# Side-chain replacements in a minibinder against a DUF3012 protein

The target is a DUF3012 domain-containing protein from Gammaproteobacteria.

Target sequence: MQRLSINSFLKVVFLLAASGMLSACADKPGSEGWCEAQGEKNKSDWTGSDAKTYATHCVIESTTIGSEAWCDDLKGKPKSEWTTQEVADFAQYCVVEAVSQ

Starting binder sequence: SHHFDYDAFLRIVKKLAGEDGPEAGFEVVHITALVAITSLIKRAIADGGDAKKLEAKRRELDKKVEEIVQEAIKNGETPEAALEKIVALMKAAL

The two are predicted to dock like this:
């Protein structure tokens, strides 16, 4: 039974309205502040929409495939989240180039 | 001149293949081996090798890599063990 007393409901609403964390306004998805906060979250807490937004708006510096930053960023993702193309690009630019003179 | 460090390749890929369980590990080993073989074959062609013969060799090696990976999966071998066989194949053929 999903009963909510009026007093309990008002306390929940009041606490949400009084939350200091909301006074900073939620950062717009894809903004610099949102990107920093999203990157701090455990990947298991990401939605698919969050992942897409992060990939398209937050990893601009790491979107240069094969750069040191790109290799480090990709290595930080669980490999179950790598696409086949990401595996291939990592292999070419972060592994094969590193072992070829 | 170009030099491919097989010992470094083995060490780096072996560590990567062991990080996230065997399914991801076999994918890393398989794709990374295909990319490395292609890179080495392209370099040999650029150095004046016979392009048709070397492309045939690349296709043959790709098939052998796939066979090593599939046999390792069937027999319950680790991705790391499959990689060792693949590196030995590459050293012998390239």
């Amino acid at each position: 039974m999903q009963r909510l007393s009026i007093n309990s409901f008002l306390k929940v609403v009041f606490l949400l309205a009084a939350s200091g964390m909301l006074s900073a306004c939620a950062d717009k998805p894809g903004s610099e502040g949102w990107c920093e906060a999203q990157g701090e979250k455990n990947k298991s807490d990401w939605t698919g929409s969050d992942a897409k937004t992060y990939a398209t708006h937050c990893v601009i510096e790491s979107t240069t495939i094969g750069s040191e930053a790109w290799c480090d960023d990709l290595k930080g993702k669980p490999k179950s989240e790598w696409t086949t193309q990401e595996v291939a690009d990592f292999a070419q630019y972060c592994v094969v180039e590193a072992v070829s003179q | 001149s170009h030099h491919f460090d097989y010992d470094a390749f083995l060490r780096i890929v072996k560590k990567l293949a062991g990080e996230d369980g065997p399914e991801a590990g076999f994918e890393v080993v398989h794709i990374t081996a295909l990319v490395a073989i292609t890179s080495l074959i392209k370099r040999a062609i650029a150095d004046g090798g016979d392009a048709k013969k070397l492309e045939a060799k690349r296709r043959e090696l790709d098939k052998k890599v796939e066979e090593i990976v599939q046999e390792a999966i069937k027999n319950g071998e680790t991705p790391e063990a499959a990689l060792e066989k693949i590196v030995a194949l590459m050293k012998a053929a390239l």

Every structure and effect on binding described here is computed, not measured.

## L16->T and I31->F

In the starting design, the first reference, binder L16 rests against target K79 and F90, and binder I31 against target V87 and A88. With both replaced, the binder is predicted to bind far more weakly. No reliable complex emerges, so neither replacement can be singled out, and both are dropped.

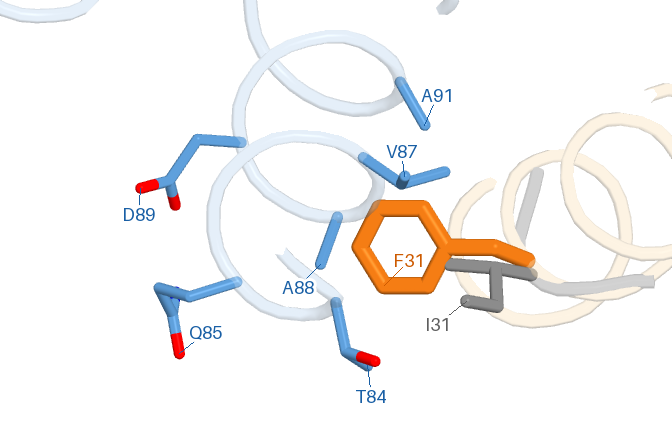
I31->F on the reference pose near target V87 and A88, with the old side chain gray, the new one orange and target residues blue. Each close-up shows one of several predicted models, with close polar atoms joined by dashes; the text follows the consensus of the predictions, so the two can differ.

## I31->T

This replacement puts a smaller, more polar residue where isoleucine meets target V87 and A88. It is likely about neutral for binding, and the reference stays. Threonine keeps both contacts, perhaps because it shares isoleucine's branched shape. Binder T32 gains contact with target V95, while binder E27 loses its hydrogen bond to target T84.

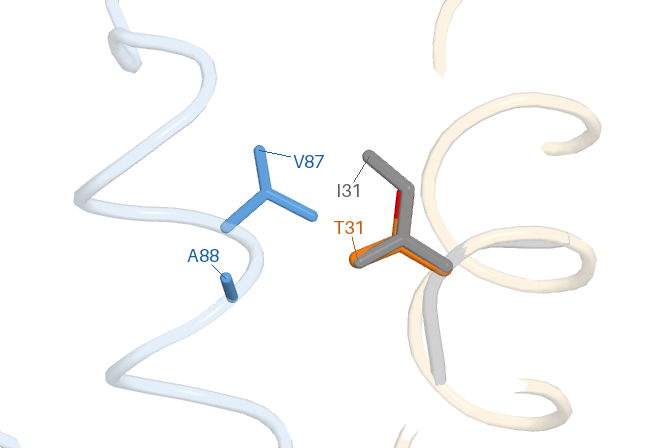
I31->T beside target V87 and A88, with the old binder overlaid on the new pose.

## I12->L

Binder I12, in the first helix, lies against target V95. Leucine severely compromises predicted affinity and is not kept. The variant has no dependable pose, but since the residues are isomers, side-chain shape probably matters here.

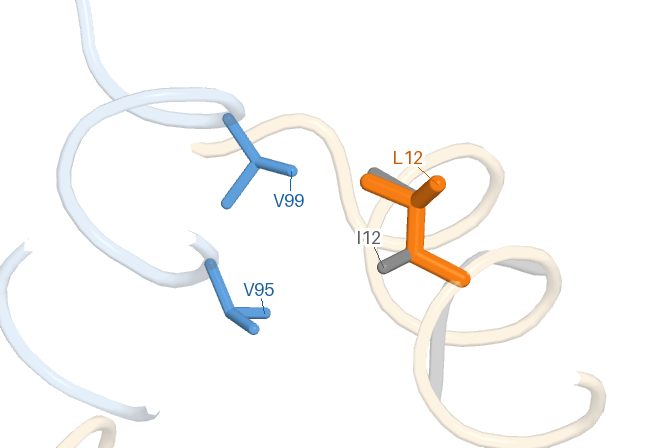
I12->L on the reference pose, near target V95 and V99.

## D5->V

Binder loop residue D5 touches target V99, and their backbones share a hydrogen bond. Put simply, valine is expected to make the binder stick far less tightly, so D5 stays. No convincing complex is found; valine may disfavor the loop shape that pairs the backbones.

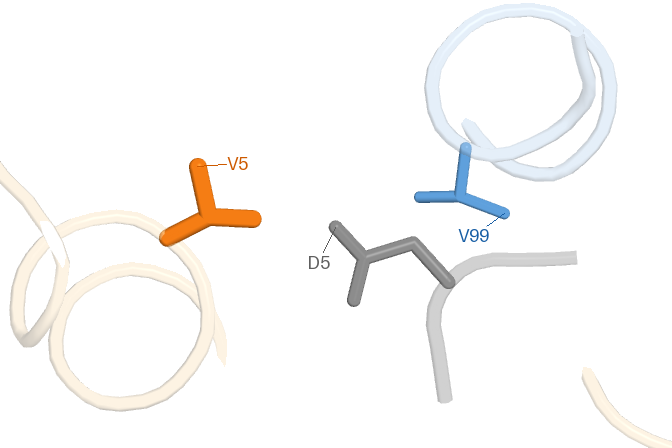
D5->V on the reference pose, near target V99.

## E27->R

Binder E27, in the second helix, hydrogen-bonds to target T84. With its charge reversed, predicted binding improves, and this variant becomes the reference. R27 bonds to the backbone of target W82, and binder A24 now touches target K79. Arginine's long reach and ability to donate hydrogen bonds plausibly suit a backbone carbonyl.

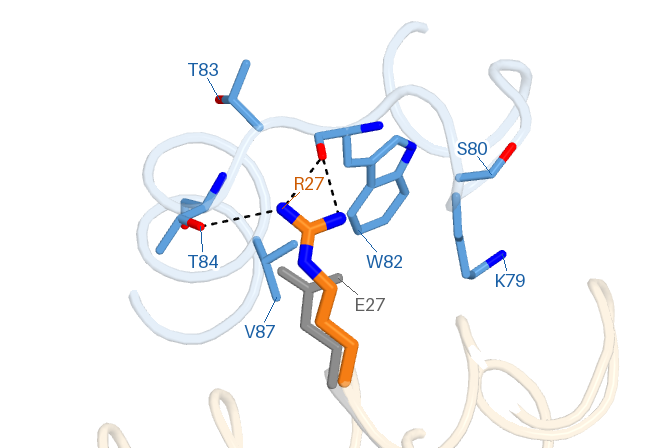
E27->R beside target W82 and T84.

## F4->Y, F9->I, R27->S and V28->Q

Binder F4 and F9 cover target V99, with F9 also on target V95; binder R27 and V28 meet target W82 and K79, respectively. The variant is computed to bind far more weakly than the reference and is discarded. It lacks a credible pose, possibly because nonpolar packing and arginine's reach are disturbed together.

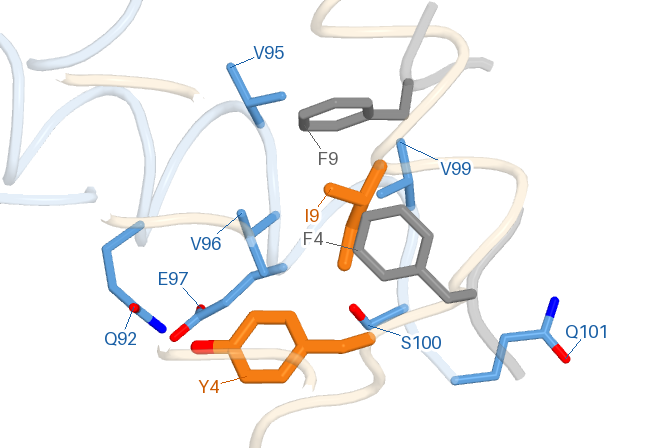
F4->Y and F9->I on the reference pose, near target V95 and V99.

## D5->N, D20->G, A24->L and V35->T

Binder D5 pairs with target V99, binder D20 and A24 hold target K79, and binder V35 sits against target A88, A91 and Q92. These replacements are likely very detrimental to binding, and none is retained. Removing the salt bridge made by D20 may contribute, though no trustworthy pose supports this.

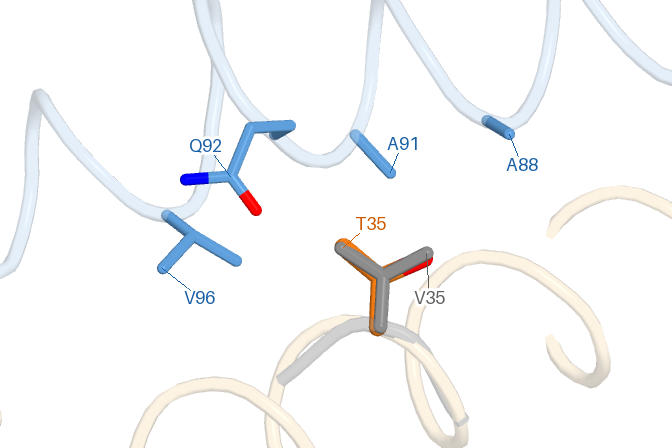
V35->T on the reference pose, near target A88, A91 and Q92.

## F9->W, I12->T, L16->M and V35->T

These four nonpolar binder residues cover a target surface that includes F90, A91, V95 and V99. Replacing them sharply lowers predicted affinity, and the reference stands. The binding geometry is unresolved, but two new hydroxyls and a bulkier ring may fit this greasy surface poorly.

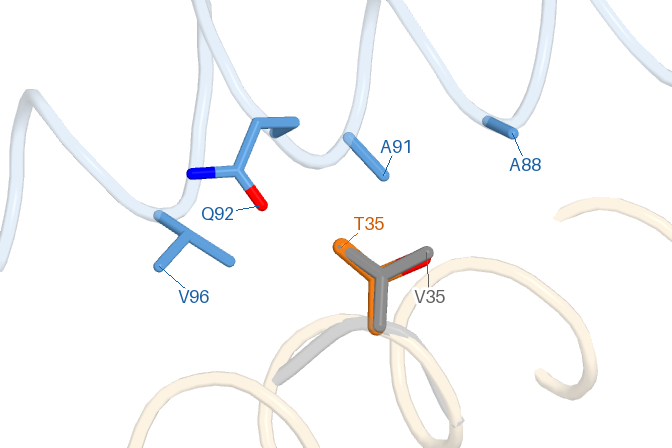
V35->T on the reference pose, facing target A88, A91 and Q92.

## F4->L and L10->A

Binder F4 leans on target V99, whereas binder L10 has no lasting target contact. In short, the pair is predicted to make the binder stick less tightly, and is left behind. Binder L4 still touches V99, so the cost could lie in its smaller surface or in lost support within the binder at position 10.

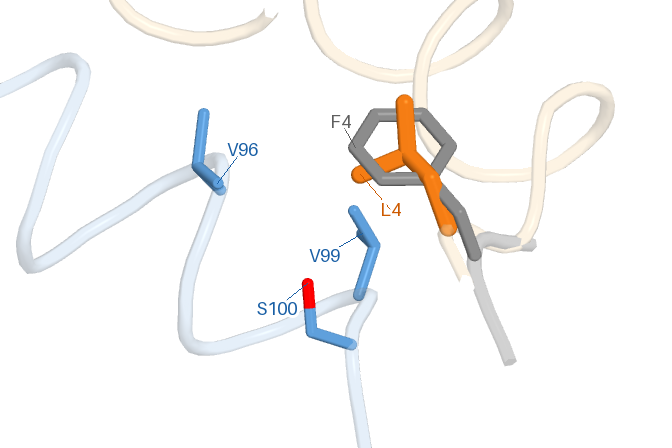
F4->L beside target V96, V99 and S100.

## V28->F

Binder V28 lies against target K79. With phenylalanine in its place, predicted binding worsens greatly, and the reference keeps valine. No reliable pose is available to explain the loss.

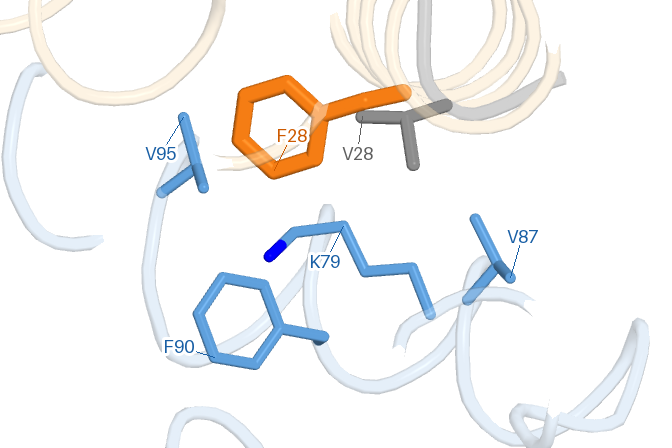
V28->F on the reference pose, near target K79 and F90.

## H2->K, P22->D, V28->F and S39->Y

Binder H2 and S39 only graze target Q101 and V96, respectively; binder V28 meets target K79, and binder P22 has no regular partner. This variant is predicted to bind far more strongly and becomes the reference.

F28 nestles among target K79, W82 and F90, an apt setting for an aromatic ring. Y39 covers target V96 and S100 and hydrogen-bonds to the latter, while K2 and D22 remain peripheral. Binder L16 trades packing against target K79 for a backbone hydrogen bond, and binder D20 reaches target P78. Since V28->F alone fares badly, the ring apparently depends on at least one accompanying replacement.

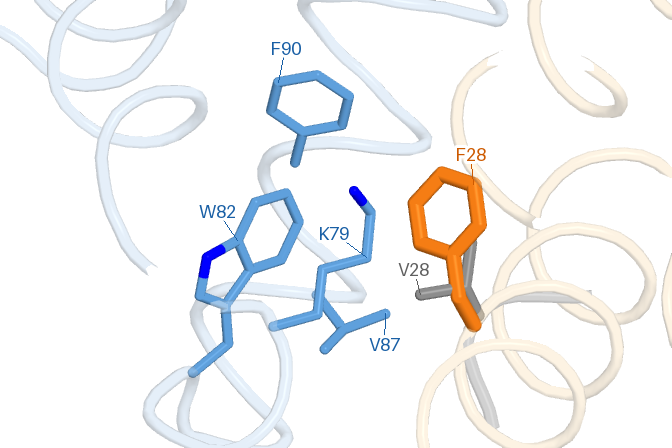
V28->F among target K79, W82 and F90.

## F28->Y

This replacement adds a hydroxyl to the binder ring that touches target K79, W82 and F90. It is likely detrimental to binding, so F28 stays. Tyrosine keeps the same partners and gains no hydrogen bond to the target, suggesting a cost for partly burying its hydroxyl.

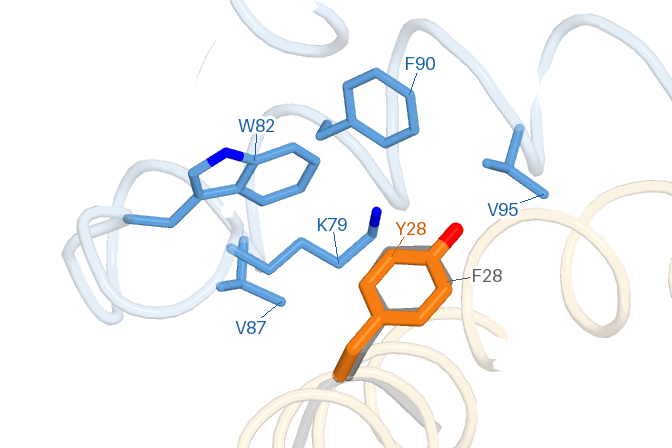
F28->Y among target K79, W82 and F90.

## H3->Q, F9->Y, F28->K and V35->L

Binder H3 pairs backbones with target Q101, while binder F9, F28 and V35 pack around target V95, F90 and A91, respectively. The replacements badly compromise computed affinity and are set aside. No clear pose results; a charge in the aromatic site at position 28 is one possible cause.

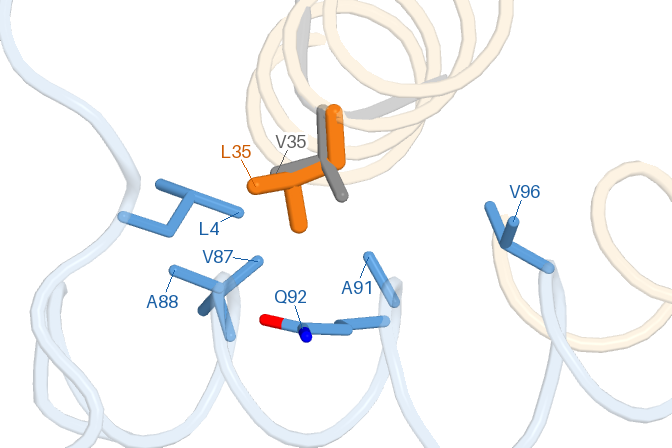
V35->L on the reference pose, near target A88, A91 and Q92.

## L16->Q, D20->I, A36->P and R58->M

Binder L16 and D20 both engage target K79, binder A36 brushes target V96, and binder R58 makes no persistent contact. Simply put, the variant is expected to stick far less tightly, and is not adopted. Without a settled pose, both the lost acid at 20 and a helix-disrupting proline are suspects.

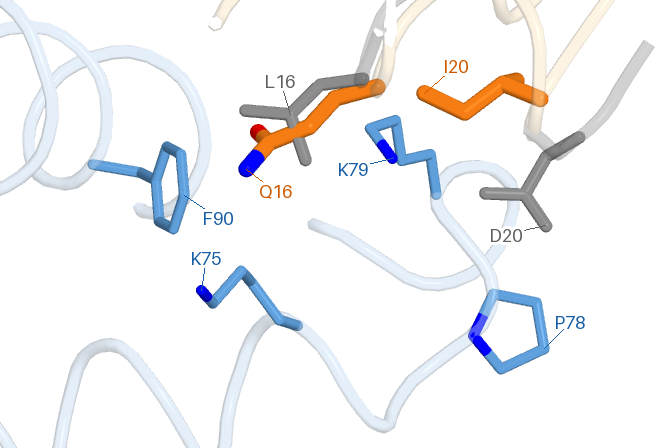
L16->Q and D20->I on the reference pose, near target P78, K79 and F90.

## A8->E and Y39->E

Binder A8 touches target V99, and binder Y39 engages target V96 and S100. With glutamate at both positions, predicted binding improves, making this the reference.

E8 and E39 keep the contacts with V99 and V96, and E39 hydrogen-bonds to target Q92. Binder R43 takes over the bond to target S100, and binder F4 gains contact with target V96. This network may outweigh repulsion between E39 and target E97, although neither replacement is tested alone.

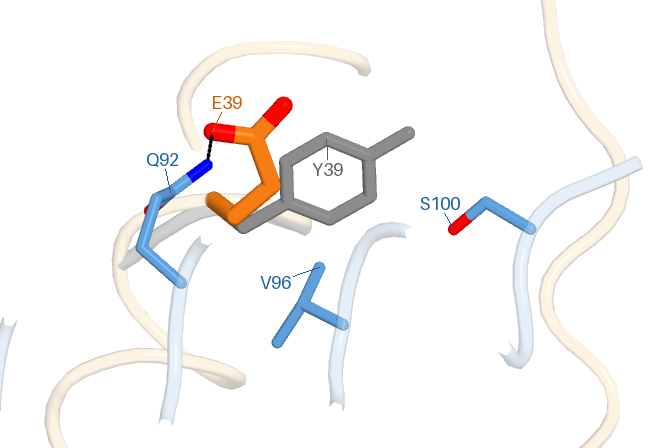
Y39->E beside target Q92, V96 and S100.

## L16->M, F28->Q, I31->F and A36->P

Binder L16 and F28 share target K79 and F90, binder I31 covers target V87 and A88, and binder A36 skims target V96. The variant is computed to bind far more weakly than the reference, which stands. Its placement is uncertain, but losing the ring at 28 or putting proline in the helix could be costly.

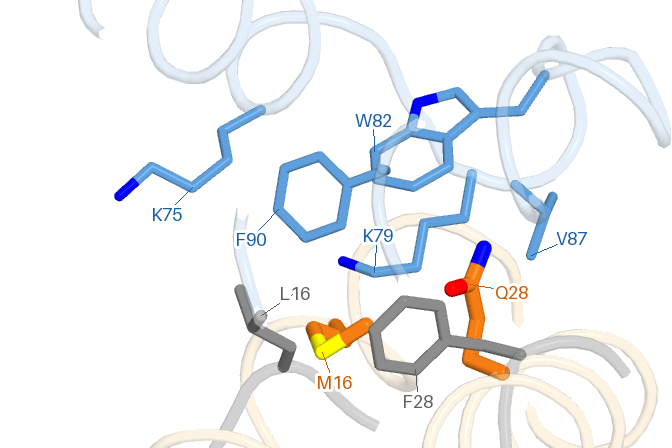
L16->M and F28->Q on the reference pose, near target K79, W82 and F90.

## E19->W, D20->E, I31->N and A36->I

Binder E19 and D20 form salt bridges with target K79, while binder I31 and A36 face target V87 and V96, respectively. These replacements are likely very harmful to binding and are not kept. No dependable complex forms in the prediction; disturbed charge pairing and a polar amide on a nonpolar patch may both contribute.

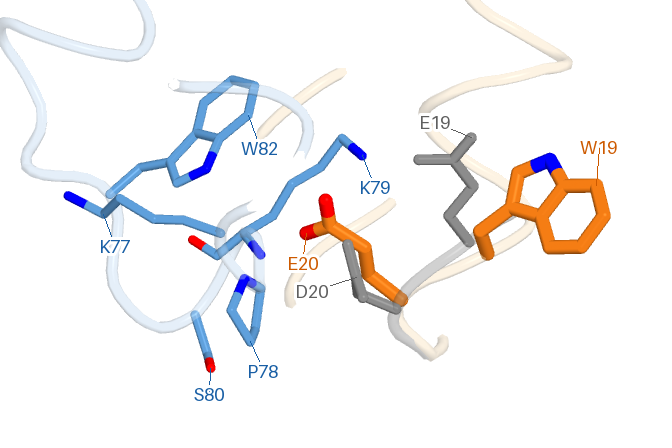
D20->E and E19->W on the reference pose, near target P78, K79 and S80.

## The resulting design and the target's preferences

The best design overall carries H2->K, A8->E, P22->D, E27->R, V28->F and S39->E. It is predicted to bind far more strongly than the start, with a confidently modelled interface.

Final binder sequence: SKHFDYDEFLRIVKKLAGEDGDEAGFRFVHITALVAITELIKRAIADGGDAKKLEAKRRELDKKVEEIVQEAIKNGETPEAALEKIVALMKAAL

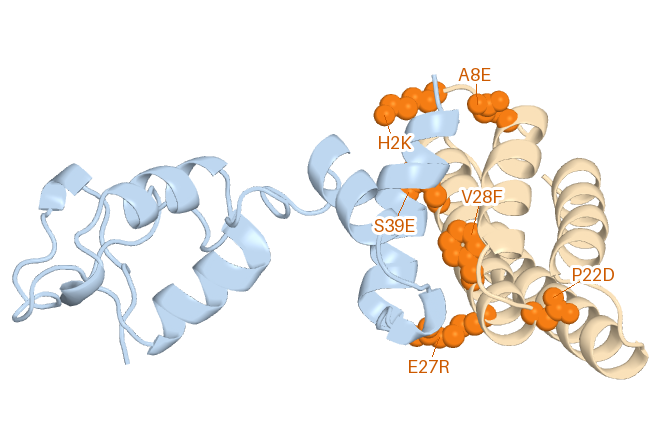
The final complex, with the target pale blue, the binder pale orange and side chains that differ from the start as orange spheres.

The predictions favor a closely fitted nonpolar face: binder F4, F9 and I12 over the target's V95, V96 and V99 patch, binder L16 on target F90, and binder I31 and V35 along target V87, A88 and A91. Threonine is tolerated at 31 in the starting design. At binder position 28, phenylalanine is preferred to tyrosine, but appears in an improved design only when introduced with other replacements.

Around this face, they favor polar anchors: backbone pairing of binder H3 and D5 with target Q101 and V99, binder acids at 19 and 20 for target K79, and arginine at 27 for the backbone of target W82. Binder position 39 suits a side chain that both touches target V96 and makes a hydrogen bond.

They disfavor leucine at binder position 12 and valine at 5. Proline in the second helix, loss of the acids and several polar replacements across the nonpolar face also look risky, though that evidence comes only from combined changes.